The target is a sigma-70 family RNA polymerase sigma factor from Planctomycetota.

Target sequence: MEWLTTSTILDGLMAYENDDAWSRLDARFREPVVRFARRAGLAPPEAEDLAQEVLLAFAESYRRGEYDRQRGRLSSWLFGIAYNHVRRHRQKAARADARREPGQMQTHFFDQVPDEREAESAWERDWESALWTECLARIRIEFEPQTVAAFELSLRGERKPADVARDLGLPVKAVYNARHRVLKRLRELRSEFEDML

Starting nanobody, numbered sequentially along the chain: QVQLQESGGGLVQPGGSLRLSCAASGSSSGLNVMGWYRQTPGNQRELVATIFGDATAKYADSLKGRFTISRENAENTVYLQMNSLKPEDTAIYYCKYGIFDASQDDQVYWGQGTQVTVSS

All structures and binding outcomes here are computational predictions, not laboratory measurements.

## Candidate 1

Problem: What does Tyr59Arg + Ala102Ser, in the binder's CDR2 and CDR3 loops, do to the starting baseline?

Solution: Predicted affinity falls sharply, and no reliable pose emerges. In the baseline, binder Tyr59 grazes target Arg156, while Ala102 rests against target Leu183 and Lys184. Repulsion between arginines or a hydroxyl beside leucine could be responsible.

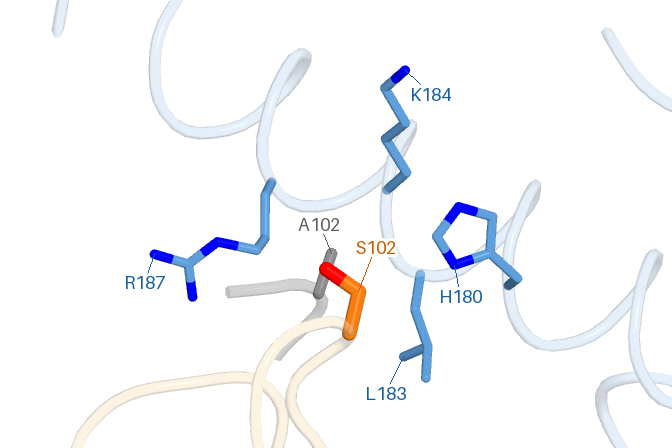
Ala102Ser, with the old side chain gray, the new one orange, and target His180, Leu183, Lys184 and Arg187 blue. Throughout, dashed lines are the polar contacts of just the one model drawn; the text follows the consensus of the predictions, so the two can differ.

## Candidate 2

Problem: How does the binder respond to Ser29Val + Asp106Thr, in CDR1 and CDR3?

Solution: Predicted affinity falls steeply, leaving the binder's placement uncertain. Its Ser29 backbone originally hydrogen-bonds to target Arg190, and its Asp106 forms a salt bridge with target Arg179. Valine keeps the backbone groups but threonine loses the charge, making Asp106Thr the likelier cause.

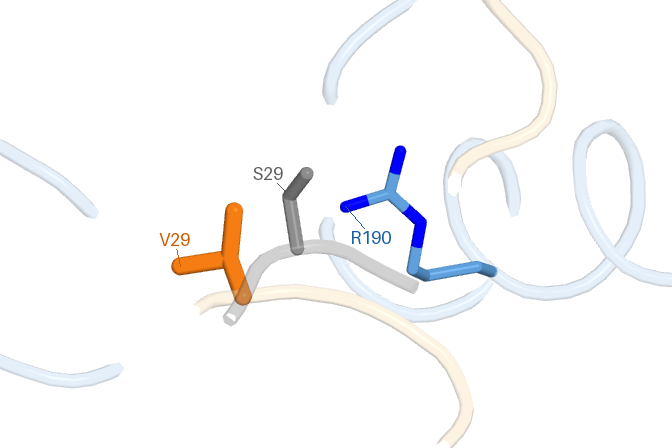
Ser29Val near target Arg190, overlaid on the earlier pose.

## Candidate 3

Problem: What happens when Leu31Asn + Phe52Tyr adds polar groups to CDR1 and CDR2?

Solution: There is a large fall in predicted affinity, with no dependable pose. Baseline Leu31 lies against target Trp132 and Leu136, and baseline Phe52 against target Leu136, Glu152 and Leu155. This mostly hydrophobic patch probably offers polar groups little compensation for shedding water.

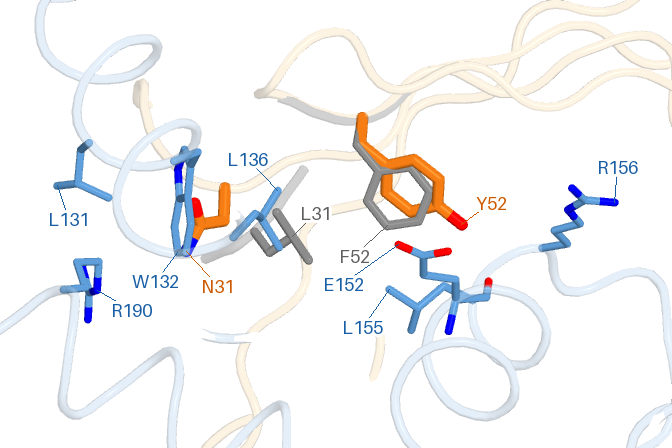
Leu31Asn + Phe52Tyr on the earlier pose, with target Trp132, Leu136, Glu152 and Leu155.

## Candidate 4

Problem: What comes of Leu31Arg + Phe100Ile, in CDR1 and CDR3?

Solution: Predicted affinity falls far below the baseline, and the complex cannot be modelled confidently. Arginine brings charge to the site facing target Trp132 and Leu136, while isoleucine removes the ring contacting target Leu155 and Leu183. Either could disrupt hydrophobic packing.

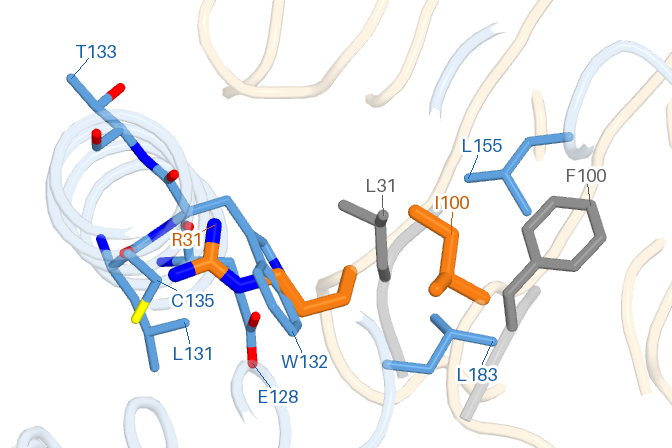
Leu31Arg + Phe100Ile on the earlier pose, with target Trp132, Leu155 and Leu183.

## Candidate 5

Problem: How does Phe52Leu + Ala57Pro, entirely within CDR2, fare?

Solution: Predicted affinity rises, and this becomes the baseline. Binder Leu52 keeps contact with target Leu136 and Glu152 but releases Leu155. Binder Pro57 brushes target Arg156, where alanine had no steady contact.

Elsewhere, binder Val33 meets target Leu155, and binder Thr50 and the Thr56 backbone gain hydrogen bonds to target Arg156, although the bond to target Arg190 disappears. A smaller side chain and a stiffening proline may reseat the loop, but their contributions cannot be separated.

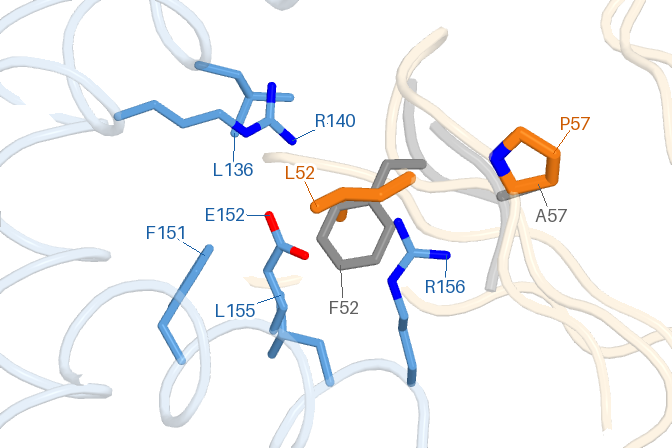
Phe52Leu + Ala57Pro with target Leu136, Glu152, Leu155 and Arg156.

## Candidate 6

Problem: What does Gly30Tyr + Leu52Glu, in CDR1 and CDR2, do to the new baseline?

Solution: Predicted affinity falls heavily, without a trustworthy pose. Glutamate replaces a leucine touching target Leu136 and Glu152, potentially burying one negative charge beside another. Binder Gly30 only skims target Trp132, but tyrosine there might crowd the loop.

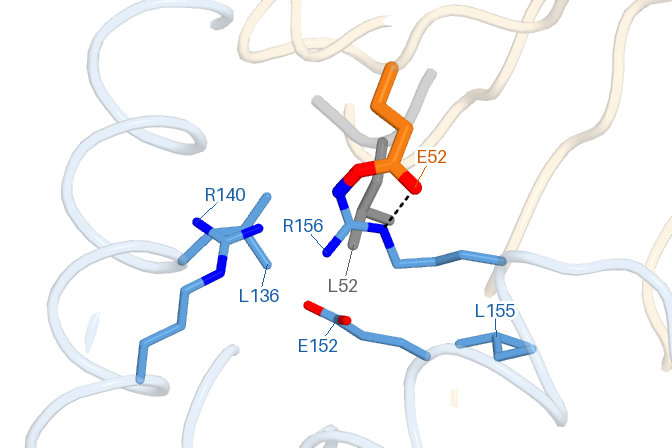
Leu52Glu with target Leu136, Arg140, Glu152, Leu155 and Arg156.

## Candidate 7

Problem: What follows when Leu31Ser + Thr56Gly trims side chains in CDR1 and CDR2?

Solution: Predicted affinity falls sharply, and the binding arrangement becomes uncertain. Baseline Leu31 sits among target Trp132, Leu136, Phe151 and Leu155, a pocket that small, polar serine probably fills poorly. Glycine could also loosen the binder backbone that bonds to target Arg156.

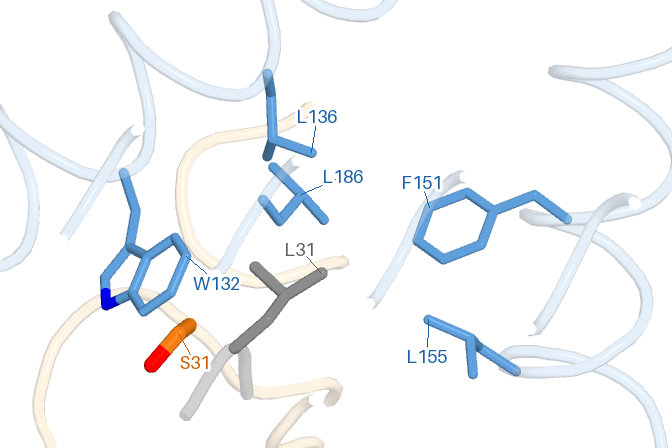
Leu31Ser on the earlier pose, with target Trp132, Leu136, Phe151 and Leu155.

## Candidate 8

Problem: What is the effect of swapping CDR2 and CDR3 acids for amides with Asp54Asn + Asp106Asn?

Solution: A steep fall in predicted affinity follows, with no convincing pose. Baseline Asp54 leans on target Thr133, while baseline Asp106 pairs with target Arg179. Asparagine preserves size but removes charge, so suspicion again rests on that salt bridge, though neither candidate isolates it.

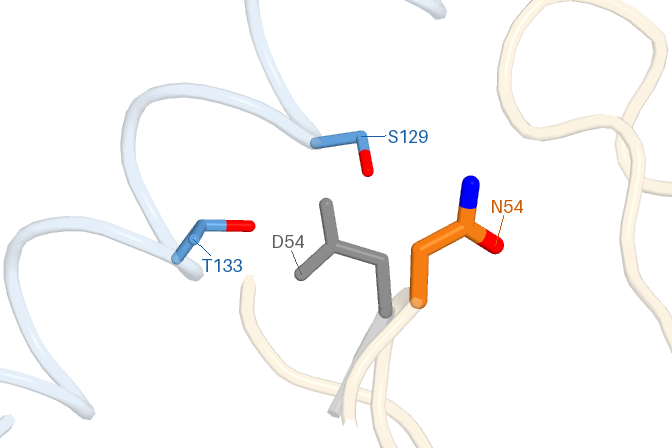
Asp54Asn on the earlier pose, beside target Ser129 and Thr133.

## Candidate 9

Problem: How does Leu31Met + Ser103Asn, in CDR1 and CDR3, compare with the baseline?

Solution: Predicted affinity holds about steady, so neither edit is kept. Binder Met31 retains target Trp132 and trades Leu136, Phe151 and Leu155 for Leu186. Binder Asn103 touches target Arg187 as serine did, while framework Ala74 loses target Ala122. The pocket seems to tolerate another hydrophobic side chain.

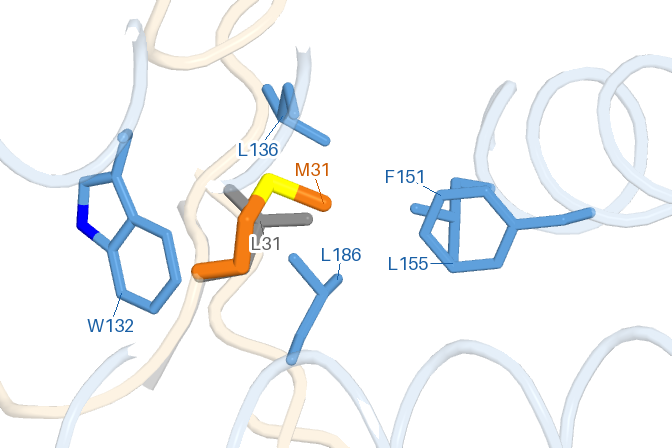
Leu31Met among target Trp132, Leu136, Phe151, Leu155 and Leu186.

## Candidate 10

Problem: What do two threonines, Asp54Thr + Lys96Thr, do in CDR2 and CDR3?

Solution: Predicted affinity falls a long way, and the binder cannot be placed reliably. Baseline Asp54 contacts target Thr133, and baseline Lys96 scarcely reaches target Gly157. These modest contacts do not explain so large a loss.

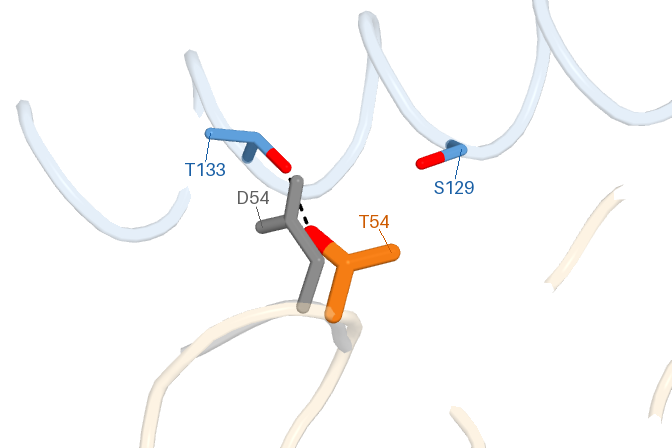
Asp54Thr beside target Ser129 and Thr133.

## Candidate 11

Problem: What about two tyrosines in those loops, Asp54Tyr + Phe100Tyr?

Solution: Predicted affinity is essentially unchanged, and the baseline stays. Binder Tyr54 exchanges target Thr133 for Glu128, Ser129 and Trp132, while binder Tyr100 preserves the ring's contacts with target Leu155 and Leu183. Position 54 apparently does not require a negative charge, at least in this pairing.

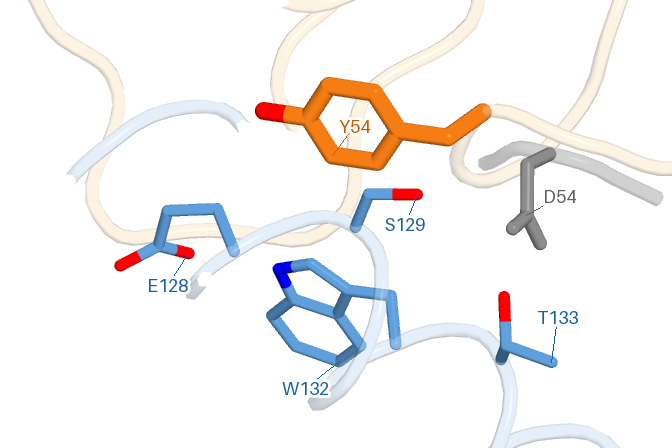
Asp54Tyr with target Glu128, Ser129, Trp132 and Thr133.

## Candidate 12

Problem: Where does Gly30Ser + Ser103Asp, in CDR1 and CDR3, take the design?

Solution: Predicted affinity stays roughly level, and the edits are dropped. Binder Asp103 turns a simple contact with target Arg187 into a salt bridge. Binder Ser30, like glycine, grazes target Trp132, to which the binder's Ser29 backbone now hydrogen-bonds. However, binder Val33 loses target Leu155, possibly offsetting these gains.

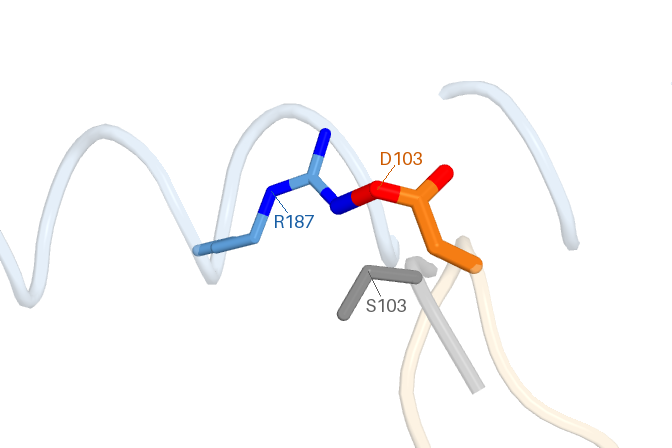
Ser103Asp beside target Arg187.

## Candidate 13

Problem: What results from Leu52Glu + Phe100Trp, an acid in CDR2 and a larger ring in CDR3?

Solution: Predicted affinity falls drastically, leaving no credible pose. Both candidates carrying Leu52Glu fare alike, suggesting that an acid is unwelcome beside target Leu136 and Glu152. Tryptophan might also be too bulky where phenylalanine meets target Leu155 and Leu183.

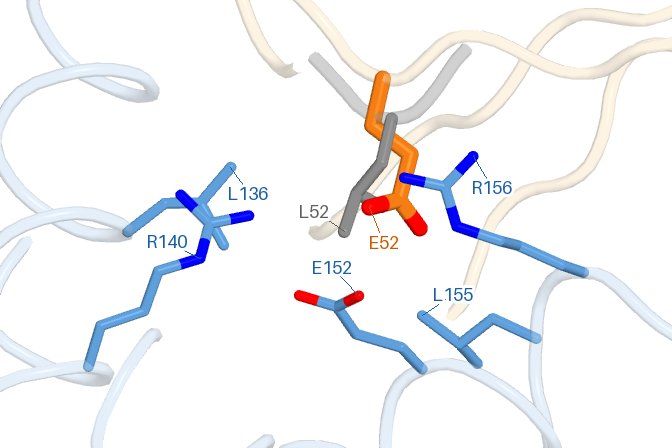
Leu52Glu on the earlier pose, with target Leu136, Glu152 and Leu155.

## Candidate 14

Problem: How does Gly30Ser + Thr50Ile, in CDR1 and CDR2, perform?

Solution: Predicted affinity hardly moves, so the baseline stands. Binder Ile50 still touches target Arg156, but the hydrogen bonds to it from binder positions 50 and 56 vanish. New ones may compensate, joining binder Lys96 to that arginine's backbone and the binder's Ser29 backbone to target Trp132. Binder Ser30 remains peripheral, while Leu52 shifts from target Glu152 to Leu155.

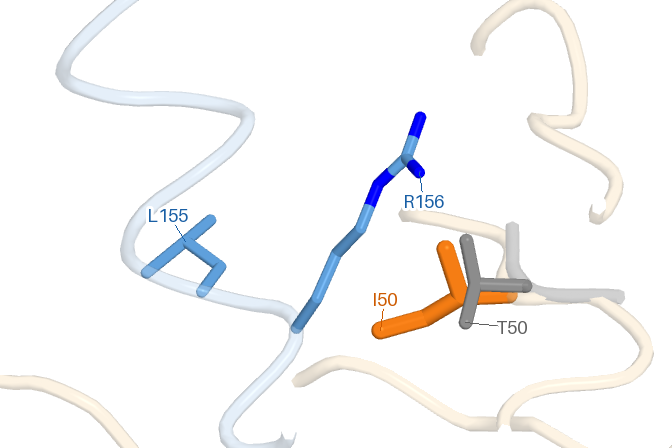
Thr50Ile with target Leu155 and Arg156.

## Candidate 15

Problem: What changes with Gly53Val + Gln104Glu, in CDR2 and CDR3?

Solution: Predicted affinity rises, and both edits join the baseline. Where glycine only brushed target Leu136, binder Val53 nestles against target Ser129 and Trp132. Binder Asn73 loses its hydrogen bond to target Ser129, and binder Ser103 loses contact with target Arg187.

Valine plausibly helps by covering more of the target helix. Binder position 104 makes no steady contact before or after, though its new charge could contribute at a distance.

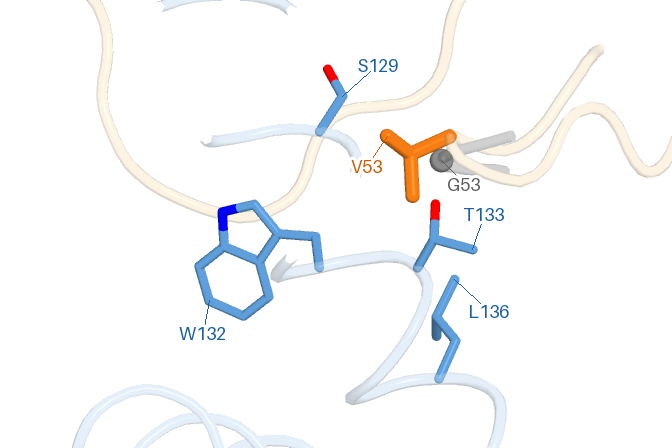
Gly53Val with target Ser129, Trp132, Thr133 and Leu136.

## Candidate 16

Problem: What happens when Thr50Leu + Val53Ile enlarges two CDR2 side chains?

Solution: Predicted affinity falls, and the baseline is retained. Binder Ile53 touches the same target residues as valine. Binder Leu50 still contacts target Arg156, but that arginine loses its hydrogen bonds with binder positions 50 and 56 and its contact with Leu52. Binder Val33 also releases target Leu155.

These losses apparently outweigh new contacts from binder Ser29, Leu31 and Leu47 to target Trp132, Phe151 and Arg156, respectively. Unlike in candidate 14, no replacement hydrogen bond reaches the arginine, which may explain the difference.

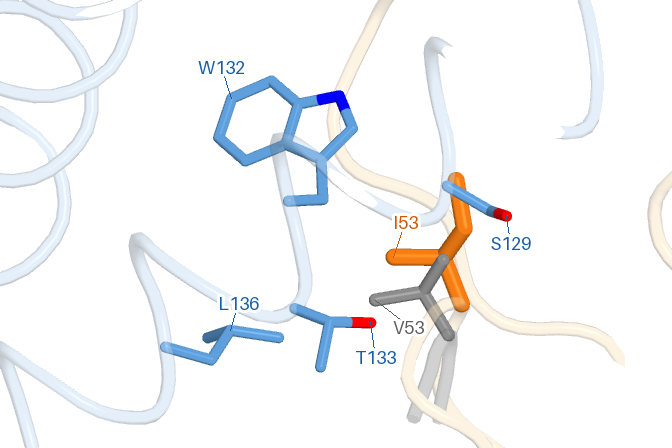
Val53Ile with target Ser129, Trp132, Thr133 and Leu136.

## What the predictions favor

The best design is candidate 15, carrying Phe52Leu + Gly53Val + Ala57Pro + Gln104Glu. Its interface is confidently modelled, and its predicted affinity is far above the start.

Final sequence: QVQLQESGGGLVQPGGSLRLSCAASGSSSGLNVMGWYRQTPGNQRELVATILVDATPKYADSLKGRFTISRENAENTVYLQMNSLKPEDTAIYYCKYGIFDASEDDQVYWGQGTQVTVSS

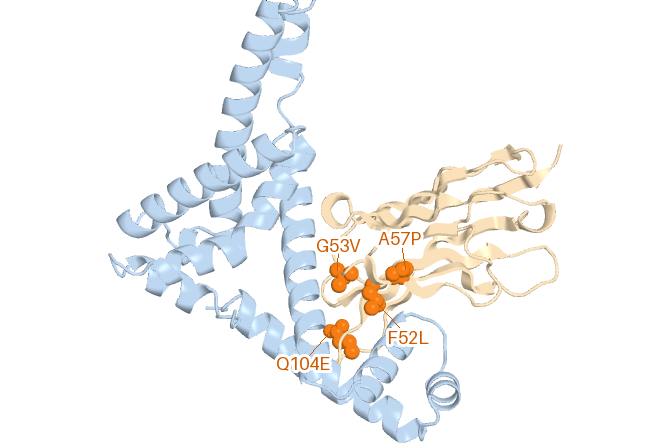
The final complex, with the target pale blue, the binder pale orange and side chains that differ from the start as orange spheres.

The predictions favor hydrophobic cover for the target helices bearing Trp132, Leu136 and Leu155. On the binder, that means leucine or methionine at 31, leucine at 52, valine at 33 and 53, and phenylalanine or tyrosine at 100, with Ala102 against target Leu183.

Around this core, they favor polar partners for the target's arginines. Binder Thr50 and the Thr56 backbone hydrogen-bond to target Arg156, the framework Ala74 backbone bonds to target Arg125, and binder Asp106 pairs with target Arg179. Binder Asp54 pairs with target Arg140 in the final model, though tyrosine is tolerated there in an earlier baseline.

Because every edit comes paired, the cautions are inferences. The predictions argue against polar or charged residues at binder position 31, glutamate at 52, neutralizing Asp106, and stripping hydrogen bonds from target Arg156 without replacing them.